The target is a DUF2141 domain-containing protein from Sphingomonadales.

Target sequence: MKRALALLPLALLGNAPATTTTTTISVDVTGLRNSKGMVYLCMTSSPRLFPEGCDKDPQRHVASLRAGEAGTLVLRDVLPGRYAIVLLHDENGNKKMDKTLFLPKEGFGFSRDAPVRMSAPKFEAAAFDVTGGKPLRMTMKVRYL

Starting minibinder sequence: DEQGRRMSKFLKVMFAARRVLYLSRRLQEVIEGGGEGAEEAEARLRRMLREAFRELDRAYAAL

Computed backbone of the complex, before any changes:
């Protein structure tokens, strides 16, 4: 009696979907020189778009808070990866910078408190890693010209 | 979005202005200090400072 070799079916169940575990990033802001206006964050994974082009990253995370409110800025649903954050303190909340001043008065900051010398820090100076499933908490210091 | 575009424009102005301040300080230090290579350093810093002022003017114009 010829029995056909029962080839065990290949484990067609072998590819579980990739589990996407996101994390929450909490940012404590220090060094605000006053409680006026708004604080904005923009986070990007794109070295080319950091920091001045962060708004052009379709995958960016953003958060805002009134400078006078006690609180933590929160970035939610962050996939594992490498990111950098830029911060703006806009004291008057309007859309117009006072062009009669040589020096703008807005505050700025970067993740890891990346130093500013001649120009904005490069992505790698501000970059940090996100590993899924672990909340991340950091402090960002506001600086002024 | 509008908030992100505002941030981009403000950052460009702020960093152009910071570059001007930094180069101005460096130039003053070279002028006051002198020493070997000071003329070459001064010429380089003056060229960079002109570029930084042009960047600042463009950034303000874009607001």
């Amino acid at each position: 009696m010829k029995r056909a070799l029962a080839l065990l079916p290949l484990a067609l169940l072998g590819n579980a979907p990739a589990t996407t575990t996101t994390t929450t990033i909490s940012v404590d802001v220090t060094g605000l020189r006053n409680s006026k206006g708004m604080v904005y964050l923009c986070m990007t994974s794109s070295p080319r778009l950091f920091p001045e082009g962060c708004d052009k990253d379709p995958q960016r995370h953003v958060a805002s808070l009134r400078a006078g409110e006690a609180g933590t800025l929160v970035l939610r649903d962050v996939l594992p990866g490498r990111y950098a954050i830029v911060l703006l303190h806009d004291e008057n909340g309007n859309k117009k910078m006072d062009k009669t001043l040589f020096l703008p008065k807005e505050g700025f900051g970067f993740s890891r408190d990346a130093p500013v010398r001649m120009s904005a820090p490069k992505f790698e100076a501000a970059a940090f890693d996100v590993t899924g499933g672990k909340p991340l908490r950091m402090t960002m210091k506001v600086r002024y010209l | 979005d509008e908030q992100g575009r505002r941030m981009s424009k403000f950052l460009k102005v702020m960093f152009a202005a910071r570059r001007v301040l930094y180069l101005s300080r460096r130039l003053q230090e070279v002028i006051e200090g002198g020493g070997e290579g000071a003329e070459e350093a001064e010429a380089r810093l003056r060229r960079m400072l002109r570029e930084a002022f042009r960047e600042l003017d463009r950034a303000y114009a874009a607001l």

Every structure and outcome here comes from computation, and no affinity has been measured.

Q: Round 1 changes the starting design by Ala17Met. Ala17, on the binder's first helix, rests against target Pro104. What does a longer side chain do?

A: Predicted affinity holds steady, so the starting design remains the parent. Met17 keeps target Pro104 and reaches Leu103 and Leu145, but binder Val20 leaves target Phe102 and binder Arg6 loses some contacts. Gains and losses may cancel.

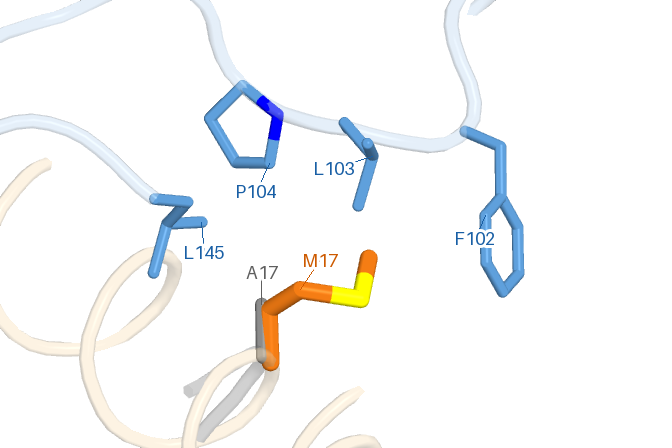
Ala17Met is shown with the old side chain in gray, the new one in orange, and target Phe102, Leu103, Pro104 and Leu145 in blue. Here and below, any dashes link polar atoms that lie close in one sampled model; the text goes by what most predictions agree on, which may be fewer bonds.

Q: Binder Arg6, early in the first helix, forms a salt bridge with target Asp90, touches Asn94 and hydrogen-bonds to the Lys95 backbone. How does Arg6Leu fare?

A: The change is computed to be neutral and is not kept. Leu6 gives up the polar bonds and simply lies against target Lys95. The salt bridge seems dispensable, perhaps because water competes for such charged groups.

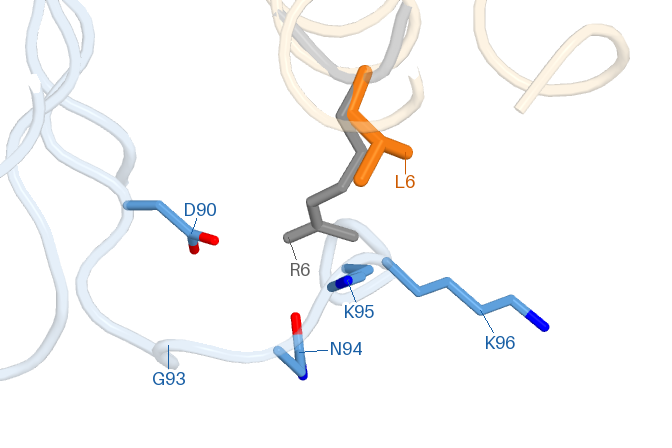
Arg6Leu is shown near target Asp90, Asn94, Lys95 and Lys96.

Q: Val13, on the first helix, contacts target Met97 and Pro104. What follows from Val13Tyr?

A: Predicted affinity barely moves, and the parent stays. Tyr13 keeps target Pro104 and hydrogen-bonds to the backbone of Leu101 and Phe102, but leaves Met97. Neighboring binder residues trade contacts too, suggesting that the ring fits by rearranging the interface without improving it.

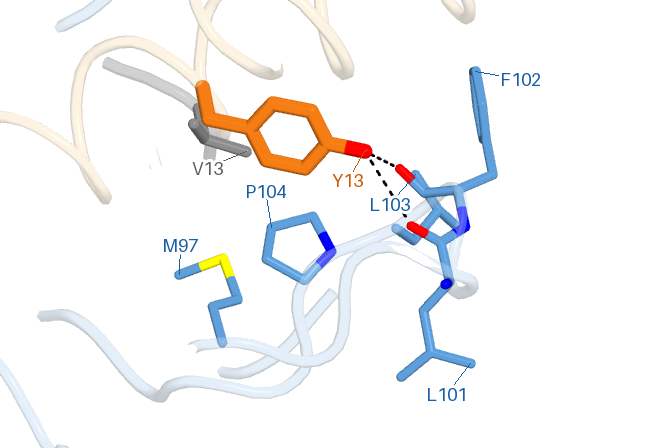
Val13Tyr is shown beside target Met97, Leu101, Phe102, Leu103 and Pro104.

Q: Leu11, on the first helix, sits against target Glu52 and Val86. What happens with Leu11Ala?

A: Predicted affinity falls sharply, and the change is dropped. The binder can no longer be placed reliably, so there are no new contacts to read. In this parent, the bulk of leucine may be needed to seat the helix.

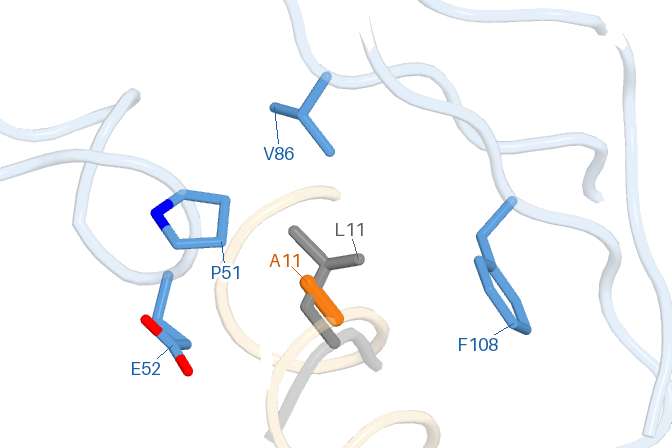
Leu11Ala is shown with target Pro51, Glu52, Val86 and Phe108.

Q: Round 5 combines Phe15Trp and Leu21Asn on the first helix. Phe15 touches target Phe108, Phe110, Val116 and Ala120, while Leu21 touches target Leu103. How does the pair do?

A: It is computed to be strongly unfavorable and is discarded. No dependable binding arrangement emerges. Tryptophan could crowd its site, or asparagine could be too polar for a leucine neighbor, but the two effects cannot be separated.

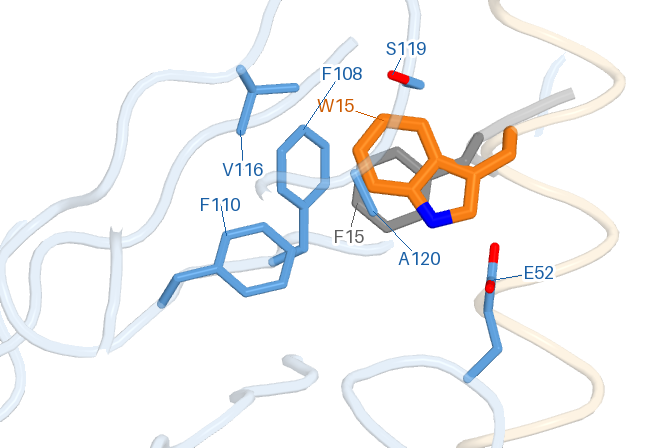
Phe15Trp is shown among target Glu52, Phe108, Phe110, Val116 and Ala120.

Q: On the binder's second helix, Phe53 leans on target Phe102. What does Phe53Leu do?

A: Predicted affinity is essentially unchanged, and the parent is retained. Leu53 has no lasting contact with the target, while binder Tyr60 picks up target Met97. The pairing of aromatic rings appears to contribute little.

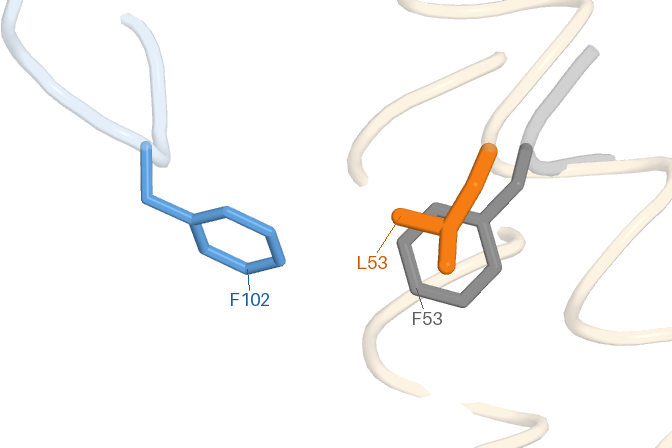
Phe53Leu is shown with target Phe102.

Q: Next come Ser8Glu and Leu63Arg together. Ser8, on the first helix, hydrogen-bonds to the backbone of target Glu52, and Leu63, at the binder's end, touches target Met97 and Lys99. What is the result?

A: Predicted affinity falls, so neither change is kept. The binder's position is uncertain. Each new charge might be repelled, Glu8 by target Glu52 and Asp55, or Arg63 by target Lys99, though neither is tested alone.

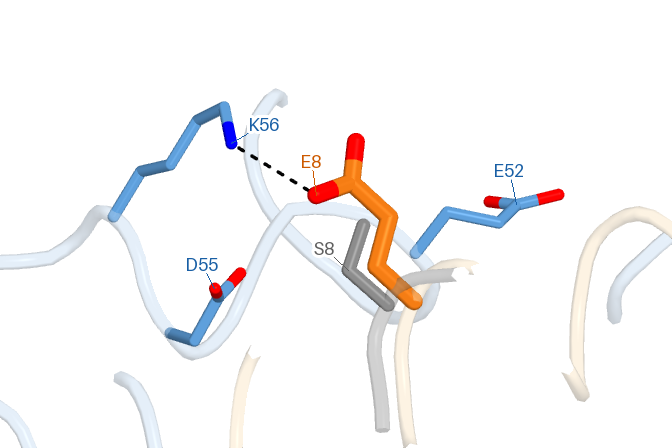
Ser8Glu is shown near target Glu52, Asp55 and Lys56.

Q: Binder Ala17 still rests on target Pro104. How does Ala17Arg compare with the parent?

A: The change is computed to be unfavorable and is set aside, with no trustworthy placement of the binder. Since methionine is tolerated here, length alone is an unlikely cause. A charge beside a nonpolar stretch of the target loop is more plausible.

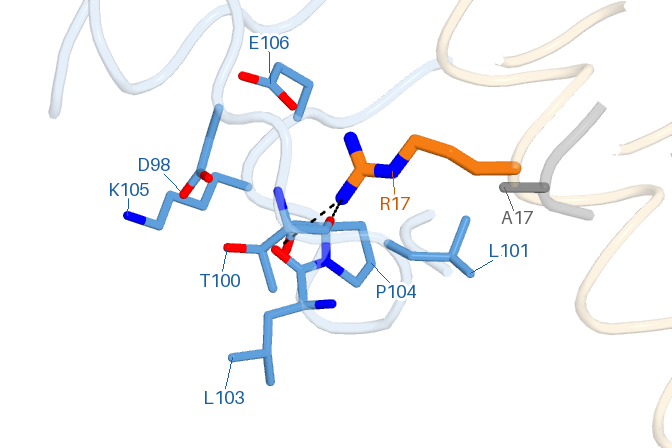
Ala17Arg is shown beside target Asp98, Leu101, Leu103, Pro104, Lys105 and Glu106.

Q: Met14, midway along the first helix, contacts target Leu88, Pro104, Glu106 and Phe108. What comes of Met14Trp?

A: Predicted affinity rises, and this design becomes the parent. Trp14 hydrogen-bonds to the backbone of target Glu106 and lies against Phe108, Val116, Tyr144 and Leu145. Its broad ring probably fills this hydrophobic site more fully, while its ring NH offers a hydrogen bond that methionine's side chain cannot. Nearby, binder Leu11 shifts from target Val86 toward Pro51.

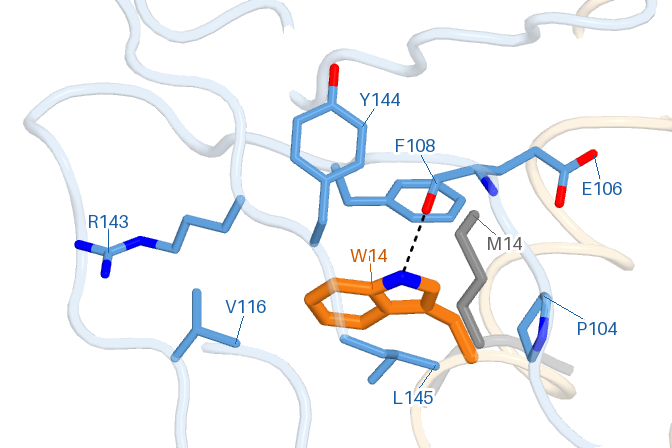
Met14Trp is shown among target Pro104, Glu106, Phe108, Val116, Arg143, Tyr144 and Leu145.

Q: Round 10 pairs Leu11Thr with Leu63Phe. Binder Leu11 now touches target Pro51, Glu52 and Phe108, and the terminal Leu63 touches target Met97 and Lys99. How does this go?

A: There is a large fall in predicted affinity, and the Trp14 parent stands. The complex is too uncertain to inspect. Threonine is polar and branches close to the backbone, which may unsettle the helix, but Phe63 could also be responsible.

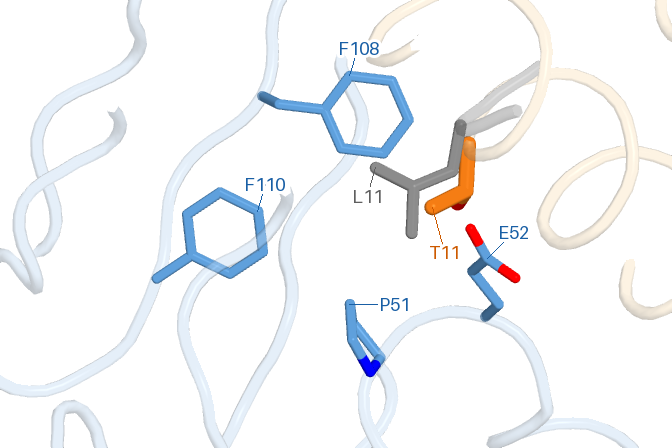
Leu11Thr is shown with target Pro51, Glu52, Phe108 and Phe110.

Q: Leu56, on the second helix, lies against target Phe102. What is the effect of Leu56Arg?

A: Predicted affinity falls, and leucine stays. Arg56 only grazes target Phe102, binder Val20 loses that ring, and binder Val13 loses target Pro104. The charge probably disturbs the nonpolar cluster through which both helices hold this target loop.

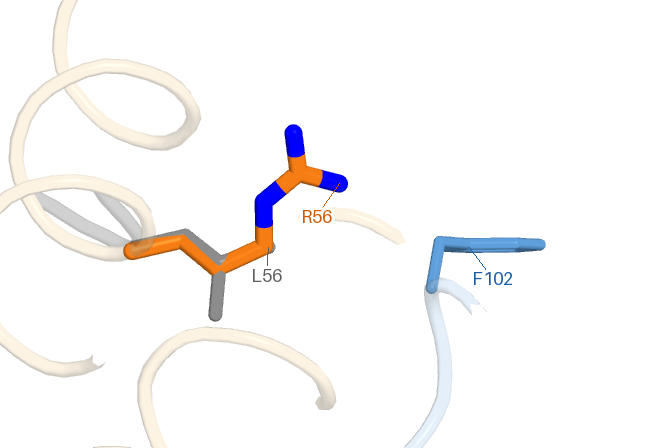
Leu56Arg is shown with target Phe102.

Q: Tyr60, late in the second helix, touches target Met97 and Lys99 and hydrogen-bonds to the backbone of Leu101 and Phe102. What about Tyr60Lys?

A: It makes no clear difference to predicted affinity and is not adopted. Lys60 keeps the backbone hydrogen bonds while losing the ring's packing. Donating to the target loop may matter more here than being aromatic.

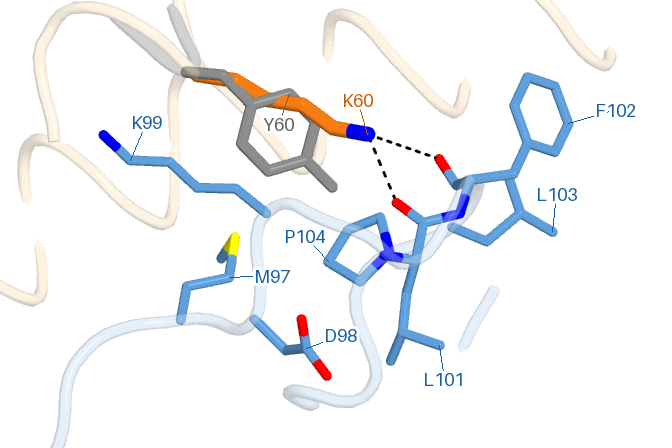
Tyr60Lys is shown beside target Met97, Lys99, Leu101 and Phe102.

Q: Phe10Leu and Phe15Leu arrive together on the first helix. Phe10 contacts target Leu88, Met97, Glu106 and Phe108, while Phe15 contacts target Phe110, Val116, Met118, Ser119 and Ala120. How do the leucines fare?

A: The pair is computed to be favorable, and both pass into the new parent. Leu10 keeps the same partners, Leu15 touches just target Glu52 and Ala120, and binder Trp14 gains target Pro104 while leaving Tyr144. Smaller neighbors may let the tryptophan settle better, but neither change can be credited alone.

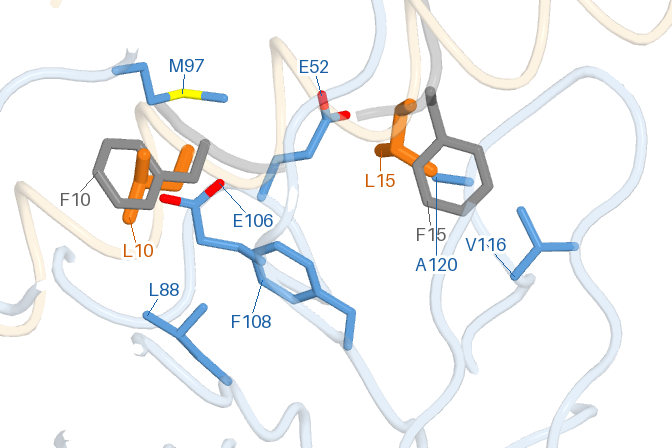
Phe10Leu and Phe15Leu are shown with target Glu52, Leu88, Met97, Glu106, Phe108, Val116 and Ala120.

Q: In this parent, binder Leu11 contacts target Pro51, Glu52 and Phe108. What does Leu11Ala do here?

A: Predicted affinity stays level, and Leu11 is retained. Ala11 still touches target Glu52 and Phe108, while binder Ser8 gains a hydrogen bond to target Asp55 and binder Lys12 reaches Glu52. The same change is very costly in round 4, so the revised residues at binder positions 10, 14 and 15 seem to reduce the reliance on this leucine.

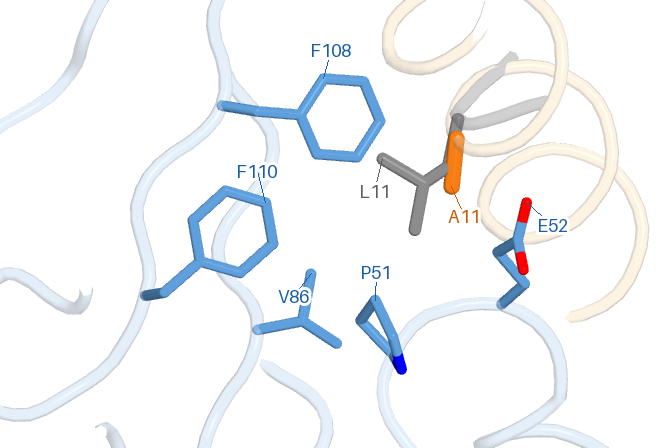
Leu11Ala is shown with target Pro51, Glu52, Val86, Phe108 and Phe110.

Q: Binder Ala17 again starts from its contact with target Pro104. What happens with Ala17Glu?

A: Predicted affinity falls, and the parent is unchanged. Glu17 touches target Leu145 instead, and binder Val13 and Trp14 also lose Pro104. With arginine and glutamate both computed to be unfavorable and methionine neutral, this site appears to resist charge of either sign.

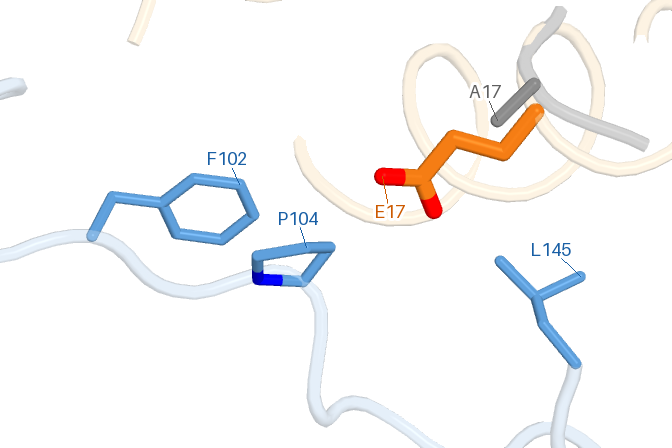
Ala17Glu is shown near target Phe102, Pro104 and Leu145.

Q: Arg18, on the first helix, hydrogen-bonds to the backbone of target Val116 and lies against Val116 and Leu145. How does Arg18Asn do?

A: Predicted affinity rises, and the change is carried forward. Asn18 keeps target Leu145 and hydrogen-bonds to the backbone of Arg117 instead. A short, neutral amide may satisfy the target backbone without holding a long, charged side chain near nonpolar residues and the positive Arg117.

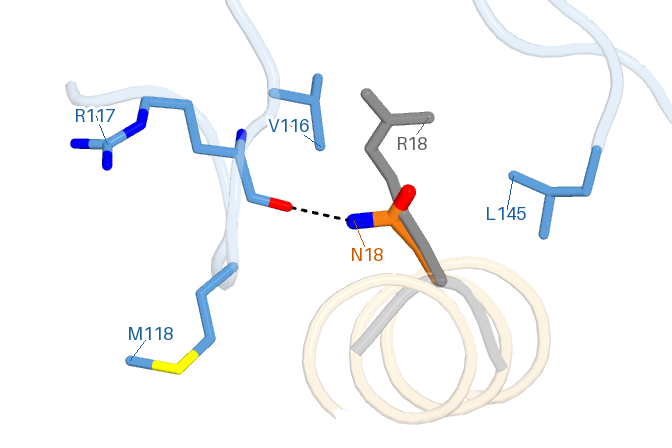
Arg18Asn is shown with target Val116, Arg117, Met118 and Leu145.

The best design carries Phe10Leu, Met14Trp, Phe15Leu and Arg18Asn. Its predicted affinity is far above that of the start, and its interface is modelled with confidence.

Final sequence: DEQGRRMSKLLKVWLAANRVLYLSRRLQEVIEGGGEGAEEAEARLRRMLREAFRELDRAYAAL

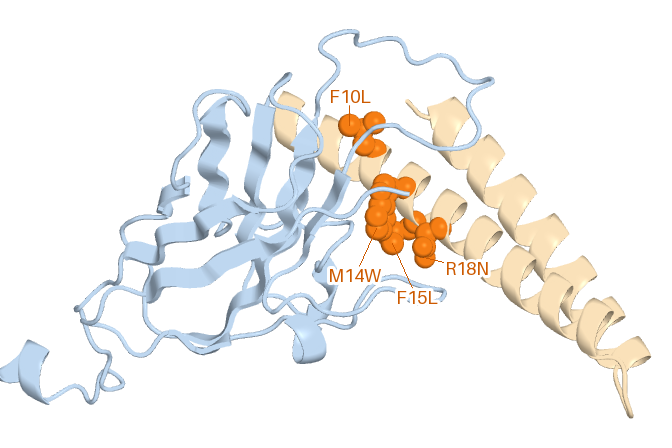
The whole final complex is shown with the target in pale blue, the binder in pale orange and the side chains that differ from the start as orange spheres.

Q: What does this target want from a binder?

A: The predictions favor a helix with a hydrophobic face laid across target Leu88, Met97, Pro104 and Phe108. Tryptophan at binder position 14 is central, combining broad packing with a hydrogen bond to the target Glu106 backbone. Leucines at binder positions 10 and 15 are favored as a pair, and asparagine at 18 suits the target Arg117 backbone. Binder Met7, never varied, covers target Tyr40, Cys42 and Val86 through Leu88. Leucine is the safest choice at binder position 11, although alanine is tolerated once the neighbors are revised.

Around the target loop from Leu101 to Pro104, the predictions favor nonpolar residues at binder positions 17 and 56 and a hydrogen-bond donor at 60. Binder positions 6, 13 and 53 tolerate the substitutions tried. The changes to avoid are a charge at 17, arginine at 56, and the pairs Phe15Trp with Leu21Asn, Ser8Glu with Leu63Arg, and Leu11Thr with Leu63Phe, each computed to be unfavorable as a combination.